Student: One target residue catches my eye: a phenylalanine on a helix, with an arginine a single turn further along. An aromatic ring beside a positive charge seems an unusual pairing to design against. The target is methylmalonyl-CoA epimerase from Chloroflexota, and the binder is a 72-residue minibinder.

Target sequence: MIKKVHHVAIVVKNLDEALELYDNLFGTKPSKIETIQQQGVKAALLPMAEGGEIELLEPIDPQSSIAKFLESRGEGIHHICFEVENVDQELCTLADKGAQLIDKQGRLGLTGKVGFIHPKSTKGVLIELAQKV
Starting binder: GESRMEREIREAVAALMRGSTTAKRELLRKARSRRGLRELLRDAERLADAEPDVDAWFAYDGVIRAARRRLR

Co-folded model of the target and the binder:
Amino acid sequence: MIKKVHHVAIVVKNLDEALELYDNLFGTKPSKIETIQQQGVKAALLPMAEGGEIELLEPIDPQSSIAKFLESRGEGIHHICFEVENVDQELCTLADKGAQLIDKQGRLGLTGKVGFIHPKSTKGVLIELAQKV
Amino acid sequence: GESRMEREIREAVAALMRGSTTAKRELLRKARSRRGLRELLRDAERLADAEPDVDAWFAYDGVIRAARRRLR
Repeated sequence: MIKKVHHVAIVVKNLDEALELYDNLFGTKPSKIETIQQQGVKAALLPMAEGGEIELLEPIDPQSSIAKFLESRGEGIHHICFEVENVDQELCTLADKGAQLIDKQGRLGLTGKVGFIHPKSTKGVLIELAQKV
Repeated sequence: GESRMEREIREAVAALMRGSTTAKRELLRKARSRRGLRELLRDAERLADAEPDVDAWFAYDGVIRAARRRLR
């Protein structure tokens, strides 16, 4: 069962410009800005008042997955992450329902155990499931 | 059997995966007519439906979206 939306990741061309835009329109400010070399991105985390966050991603490595997304799809939502109690159990349930999985079982991610669902099964939205460890 | 159109789509997606900034535009230019755009769209949708790799899927989807915009 989905407990909540953990985050929505949005790819942008220029992080500083996007941060200024979100501040101007919504008054949201980043709680953290960091460079994640392994993913080739600069990321800003925008917390929501009632929980959940927006994750703005700017590619810094032209060979990264995020850079390829930007070139092919443009700016926009890359994925939505749902927090679940047990990623392996949820992936198993989704496979039984006929969903196409990117990850057949959970793997260690930066924020806990994670697994991805192929966007063809979810109306073109890349879905990440995450479990706190 | 892969058709010439399917090969051209796969090659454009491979170039996009390598970081090309022109491959999508060049592919769409080769589909010069509305009939060619409809064939491109149909073949790209079929290839995307069979594609397990997420980065490649997004590249196919980008081609699909661009073809749809030109057909409107």

Tutor: Those two are the target's F69 and R73. The binder's F58, on its helix 4, packs on both, and also on the target's H78 and L126. Along the same helix, D55 hydrogen-bonds to S65, W57 packs on H118, P119 and G124, and D61 forms a salt bridge with R73. Elsewhere, D49 pairs with the target's K120. The structures are computed, and so are the outcomes: each is a forecast of how binding changes, not a measurement. Each trial starts from the incumbent, the best design so far.

Student: Trial 1 puts two mutations on helix 4. Give me a call on D55E with F58L: keep, cut, or indifferent?

Tutor: Cut; binding is predicted to be far worse. In the incumbent, D55 hydrogen-bonds to the target's S65, and F58 covers F69, R73, H78 and L126. With both changed, the prediction no longer settles on one way of docking, so there are no new contacts to read. Leucine is smaller than phenylalanine and has no ring, which may leave F69 poorly covered, but the pair can't be separated here. The starting design stays.

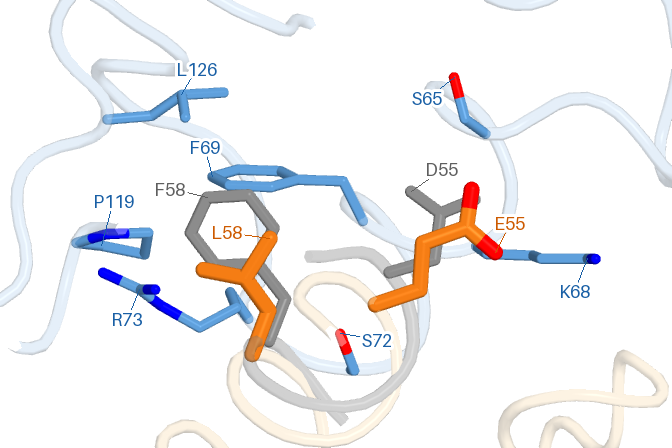
D55E and F58L near the target's S65, F69, R73 and L126, with the old side chains gray, the new ones orange and the target's residues blue. These views use one predicted model apiece and draw its polar contacts as dashes; the description keeps to bonds found in a majority of the models.

Student: Trial 2 moves to the loop before helix 4. Might the E51Q and P52E variant be expected to bind the target more poorly?

Tutor: No; predicted binding is about the same. E51 uses its backbone to hydrogen-bond to the target's H118, and Q51 still does, adding K120. E52 also gains a backbone bond to H118, where P52 made only slight contact. Nearby, D55 picks up a salt bridge with K68, while K24 loses its bond to the backbone of S72. Position 51 works through its backbone, which may be why losing its charge costs little. The incumbent is unchanged.

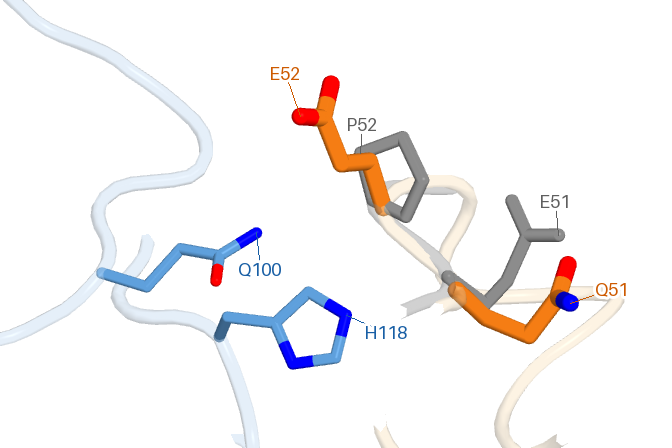
E51Q and P52E beside the target's Q100 and H118.

Student: Trial 3 keeps one of those and revisits the ring. quick q: does E51Q plus F58L make the binder bind the target better?

Tutor: No, it is predicted to bind far worse. Again no dependable docking emerges, so the contacts of Q51 and L58 can't be described. What is at stake is the backbone bond from position 51 to H118 and the packing of F58 on F69, R73, H78 and L126. E51Q was harmless alongside P52E, so suspicion leans towards the lost ring, though this pair doesn't prove it. The starting design remains the incumbent.

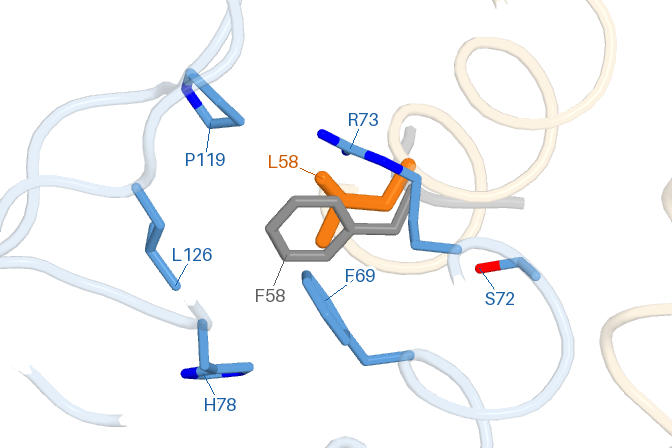
F58L beside the target's F69, R73, H78 and L126.

Student: Trial 4 goes back to the loop and adds a change on helix 4. How is the predicted favourability of binding affected by P52T with A59G?

Tutor: It goes up, plainly. T52 makes a backbone hydrogen bond to the target's H118 that P52 lacked. G59 only brushes S72, just as A59 did. D55 gains a salt bridge with K68, and V54 now packs on P119. Much the same gains appeared with E52 in trial 2, where the prediction was flat, so these contacts don't fully explain the improvement. Both mutations are carried forward into a new incumbent.

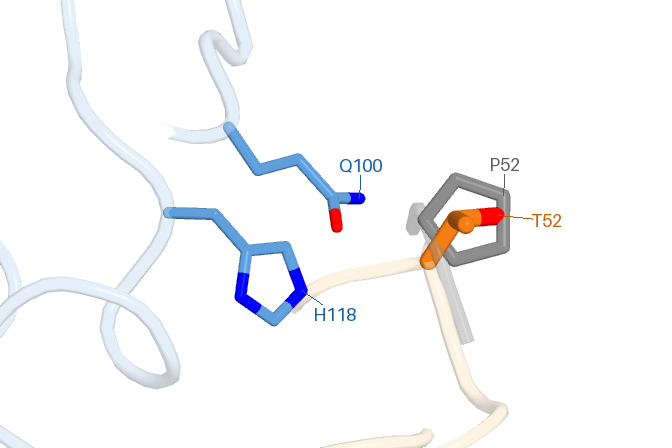
P52T beside the target's Q100 and H118.

Student: Trial 5 changes helix 1 and helix 4, at positions that don't touch the target. Describe the predicted binding consequence of the E8L and V63L variant.

Tutor: Improvement, and a plain one. Neither L8 nor L63 reaches the target, any more than E8 and V63 did. The visible differences are elsewhere: T21 packs on the target's E71, and K24 hydrogen-bonds to the backbone of E71. How two distant leucines would bring that about isn't shown. Both join the incumbent.

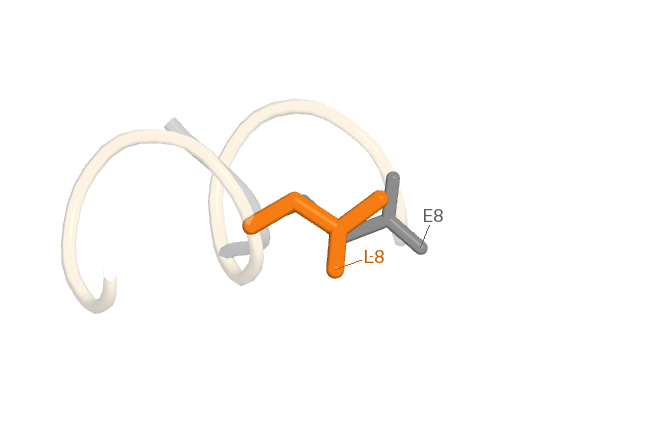
E8L on the binder's helix 1, with no target residue close enough to be drawn.

Student: Trial 6 pairs a touching residue on helix 1 with a distant one on helix 2. Give me a call on L16I with R29E: keep, cut, or indifferent?

Tutor: Keep; predicted binding improves again. I16 packs on the target's E71 as L16 did, and position 29 is clear of the target either way. The T21 and K24 contacts with E71 seen a moment ago disappear, so the contact list gives no reason for the gain. It does suggest that an isoleucine fits at 16 about as well as a leucine. Both mutations are carried forward.

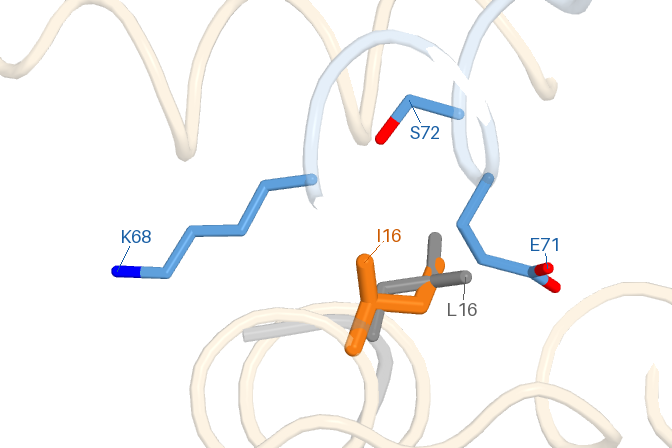
L16I beside the target's K68, E71 and S72.

Student: Trial 7 makes helix 1 greasier and lengthens a side chain on helix 4. Might the R18F and V54L variant be expected to bind the target more poorly?

Tutor: Yes, poorer binding is predicted. R18 had a backbone hydrogen bond to the target's Q63, and F18 merely grazes that residue. L54 keeps V54's packing on I102 and P119 and adds L126. Meanwhile E51 loses its backbone bond to K120, and F58 trades P119 for L126. The lost hydrogen bonds may outweigh the extra greasy contact, but neither mutation can be blamed alone. The incumbent stands.

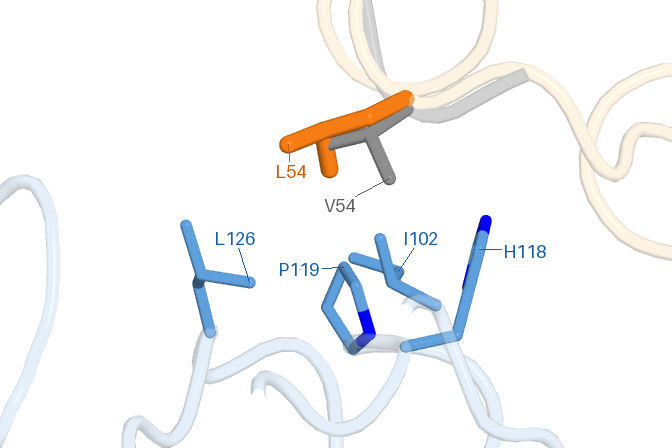
V54L beside the target's I102, H118, P119 and L126.

Student: Trial 8 fills in two glycines on helix 4. quick q: does G59R plus G62A make the binder bind the target better?

Tutor: No, far worse binding is predicted. G59 lies lightly against the target's S72, and G62 against S72 and R73. With the replacements, the docking becomes too uncertain to read. Arginine is large and positively charged, so crowding, or repulsion from R73, is a fair guess. G62A adds bulk too, and the two aren't separated. The incumbent stays.

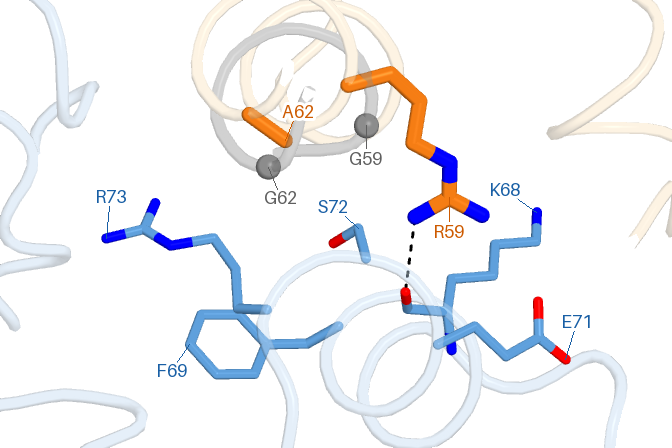
G59R and G62A beside the target's F69, S72 and R73.

Student: Trial 9 alters the acid and the tryptophan on helix 4. How is the predicted favourability of binding affected by D55H with W57S?

Tutor: It goes down, by a large margin. In the incumbent, D55 holds the target's S65 by a hydrogen bond and K68 by a salt bridge, while W57 packs on H118, P119, K120 and G124. No trustworthy placement survives the double change. Serine is far smaller than tryptophan and can't cover that surface, which probably matters, but losing D55's negative charge could matter as well. Neither is kept.

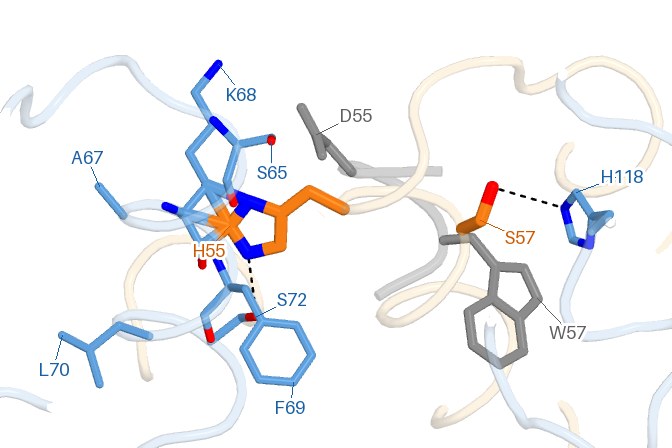
D55H and W57S near the target's S65, K68, F69 and H118.

Student: Trial 10 keeps the negative charge at 55 and changes the arginine near the end of helix 4. Describe the predicted binding consequence of the D55E and R65H variant.

Tutor: Decline. E55 keeps the salt bridge with the target's K68 and its packing on S65, but loses the hydrogen bond to S65. R65 packed on R73 despite their like charges, and H65 no longer reaches the target at all. Both losses point the same way as the prediction; their shares are unknown. The incumbent is unchanged.

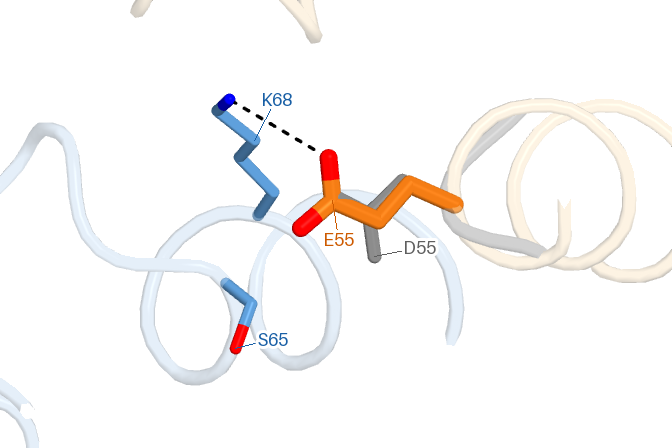
D55E beside the target's S65 and K68.

Student: Trial 11 keeps the size at 55 but removes the charge, and puts the alanine back at 59. Give me a call on D55N with G59A: keep, cut, or indifferent?

Tutor: Cut; binding is predicted to worsen. N55 keeps the hydrogen bond to the target's S65 and the packing on S65 and K68, but the salt bridge with K68 is gone, as expected for a neutral side chain. A59 touches S72 as lightly as G59 does. The lost charge pair is the clearest change, though G59A may contribute. The incumbent holds.

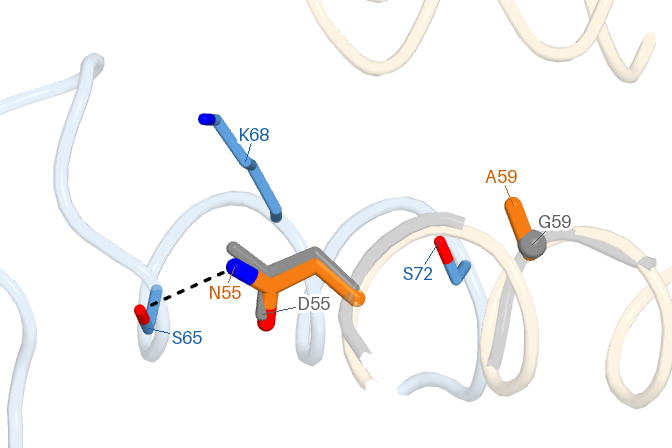
D55N and G59A beside the target's S65, K68 and S72.

Student: Trial 12 adds an acid on a binder loop and neutralises one on helix 3. Might the T21E and D49N variant be expected to bind the target more poorly?

Tutor: Yes, much poorer binding is predicted. E21 sits near the target's E71, so two negative charges face each other. N49 keeps the backbone hydrogen bond to K120 but no longer offers a negative charge to that lysine. R18 also loses its backbone bond to Q63. Unfavorable charge is a reasonable inference for both mutations, without saying which costs more. Neither is carried forward.

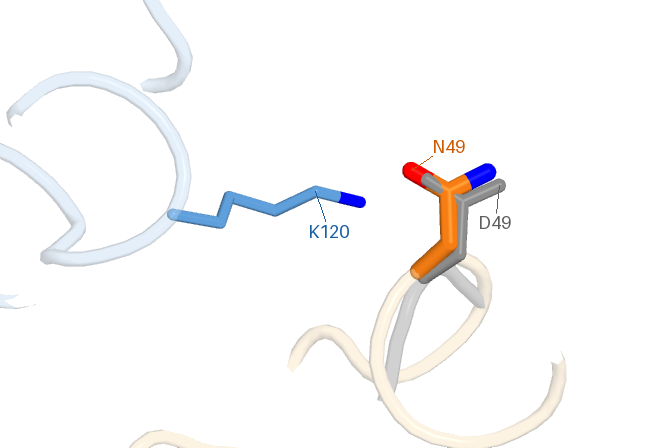
D49N beside the target's K120.

Student: Trial 13 puts a ring on helix 1 and removes the one at 58. quick q: does M17Y plus F58L make the binder bind the target better?

Tutor: No, the prediction is far worse. M17 packs on the target's K68, and F58 on F69, R73 and P119. Once both change, the binder has no settled position to examine. This is another poor result for L58 with yet another partner, which fits a need for the larger aromatic side chain. M17Y remains untested by itself. The incumbent stays.

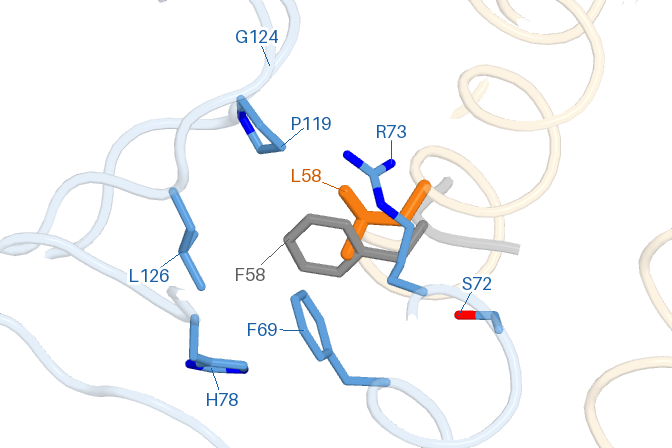
F58L beside the target's F69, R73, P119 and L126.

Student: Trial 14 adds a large ring on helix 3 and a smaller one in the loop before helix 4. How is the predicted favourability of binding affected by A48W with D53H?

Tutor: It goes down, strongly. W48 loses the faint contact A48 had with the target's K120, and H53 touches H118 as slightly as D53 did. The damage shows elsewhere: the backbone bonds from R18 to Q63 and from E51 to K120 vanish, and F58 leaves P119 for L126. Tryptophan's bulk may disturb the fit, but the contacts don't settle it. Both mutations are dropped.

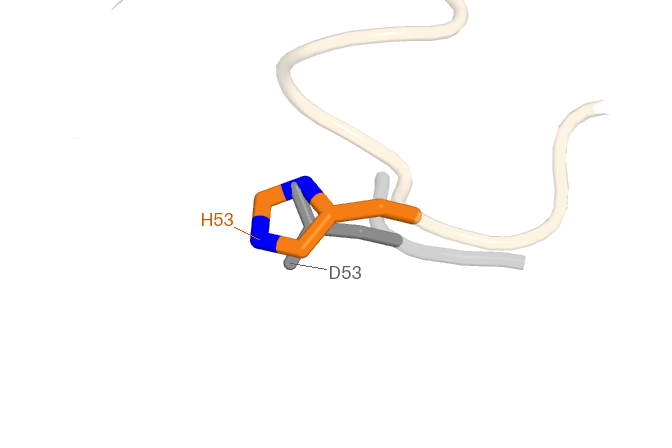
D53H in the binder's loop, with no target residue close enough to be drawn.

Student: Trial 15 lengthens the acid at 53 and swaps the one at 61 for a small polar residue. Describe the predicted binding consequence of the D53E and D61S variant.

Tutor: None, or close to it. D61 has a salt bridge with the target's R73, and S61 replaces it with a hydrogen bond to the same arginine. E53 still makes only slight contact with H118. V54 and F58 both lose P119, while F58 gains L126. Keeping a polar link to R73 may be what limits the cost. With no gain predicted, the incumbent remains.

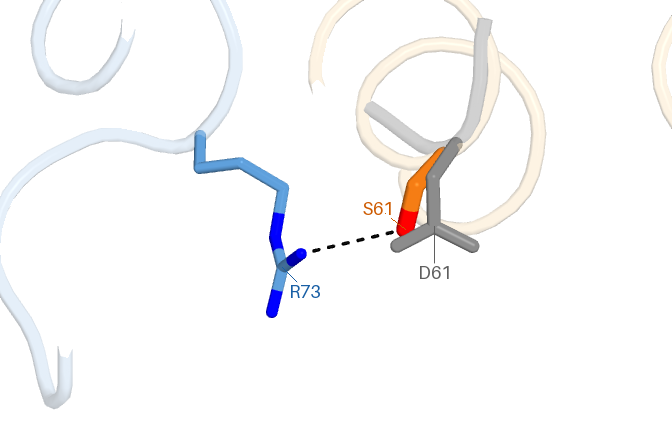
D61S beside the target's R73.

Student: Trial 16 makes a gentle swap on helix 1 and reverses the charge at 55. Give me a call on R18K with D55R: keep, cut, or indifferent?

Tutor: Cut; binding is predicted to be far worse. R55 loses the hydrogen bond to the target's S65 and the salt bridge with K68, keeping only a light touch on S65. K18 loses the backbone bond to Q63, and E51 loses the one to K120, though M17 gains a backbone bond to K68. Placing a positive charge near K68 likely hurts, but R18K may add to it. The incumbent stays.

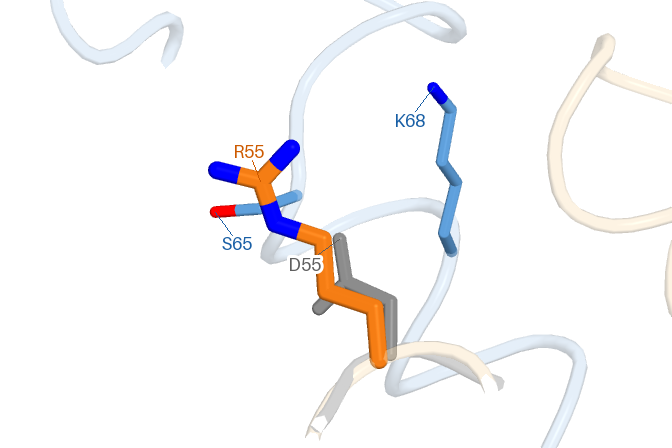
D55R beside the target's S65 and K68.

Student: Trial 17 puts a positive charge on helix 1 and changes the acid on helix 3. Might the I16K and D49Q variant be expected to bind the target more poorly?

Tutor: Yes, far poorer binding is predicted. I16 packs on the target's E71, and D49 makes a backbone hydrogen bond to K120. After the change, the docked arrangement can't be trusted. A lysine near E71 might have looked attractive on charge alone, so the contacts don't explain the failure. D49Q does remove a negative charge near K120, as D49N did. Neither mutation is kept.

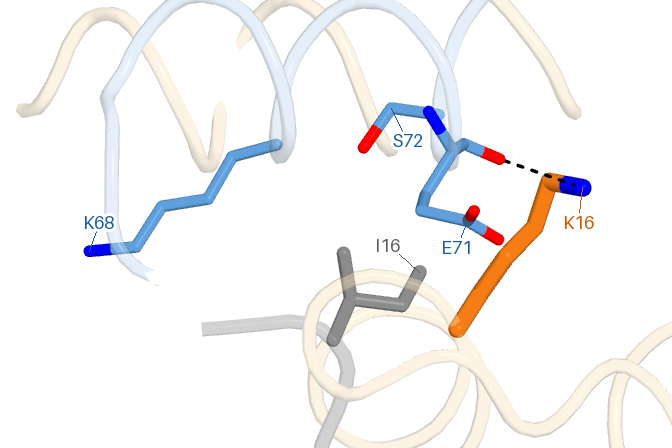
I16K beside the target's K68, E71 and S72.

Student: Trial 18 tries a ring at 16 and a gentler swap at 65. quick q: does I16Y plus R65K make the binder bind the target better?

Tutor: No, much worse binding is predicted. I16 packs on the target's E71 and R65 on R73, but the altered binder gives no reliable pose to compare. Tyrosine is much bulkier than isoleucine, so poor fit at 16 is plausible. R65K keeps the positive charge, yet its own effect is hidden by the pairing. The incumbent is left as it was.

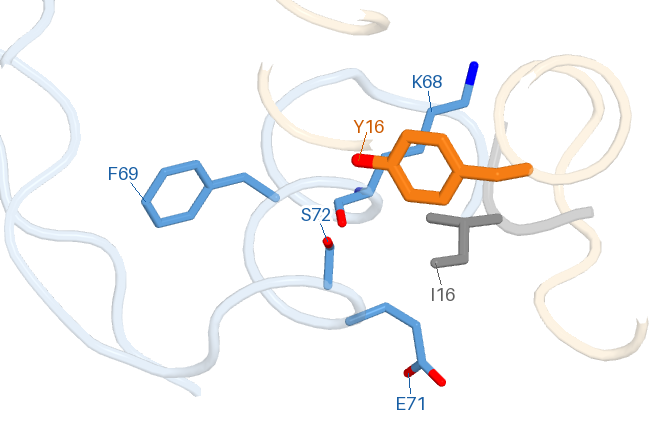
I16Y beside the target's K68, F69, E71 and S72.

Student: So which design finishes on top?

Tutor: The one from trial 6. It carries P52T, A59G, E8L, V63L, L16I and R29E, and is predicted to bind far better than the starting design.

Final binder: GESRMERLIREAVAAIMRGSTTAKRELLEKARSRRGLRELLRDAERLADAETDVDAWFGYDGLIRAARRRLR

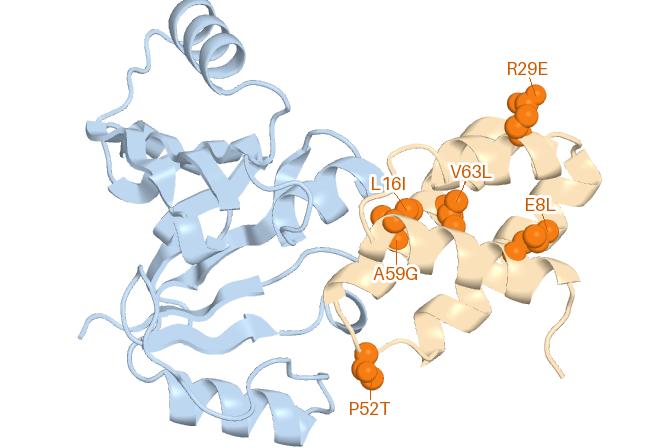
The whole final complex, with the target pale blue, the binder pale orange and the side chains that differ from the start as orange spheres.

Student: What does this target want from a binder, then?

Tutor: The predictions favor a large aromatic at 58, packed on the target's F69, R73 and P119. F58L came out far worse with three different partners, the most consistent signal here, though never tested alone. They also favor keeping W57 over H118, P119, K120 and G124; its only replacement, serine, failed alongside D55H.

At 55, they favor aspartate: short enough to hydrogen-bond to S65, and negative to pair with K68. Glutamate, asparagine, histidine and arginine all did worse, always with a second mutation. D49 near K120 looks worth keeping too, on similarly paired evidence. At 61, a polar partner for R73 seems sufficient, since serine held level with D53E present.

On helix 1, a mid-sized greasy residue at 16 suits the surface by E71; lysine and tyrosine both fared badly in pairs. Position 18 matters through its backbone bond to Q63, and the loop at 51 and 52 through its backbone bonds to H118 and K120. T52 belongs to an improved pair, while Q51 and E52 together were neutral.

What to avoid, with the same caution about pairs, is positive charge near K68, more negative charge near E71, and bulk at 59, where glycine is the safer choice. The gains that came with E8L, V63L and R29E are a reminder that residues away from the target can matter in ways the contacts don't explain.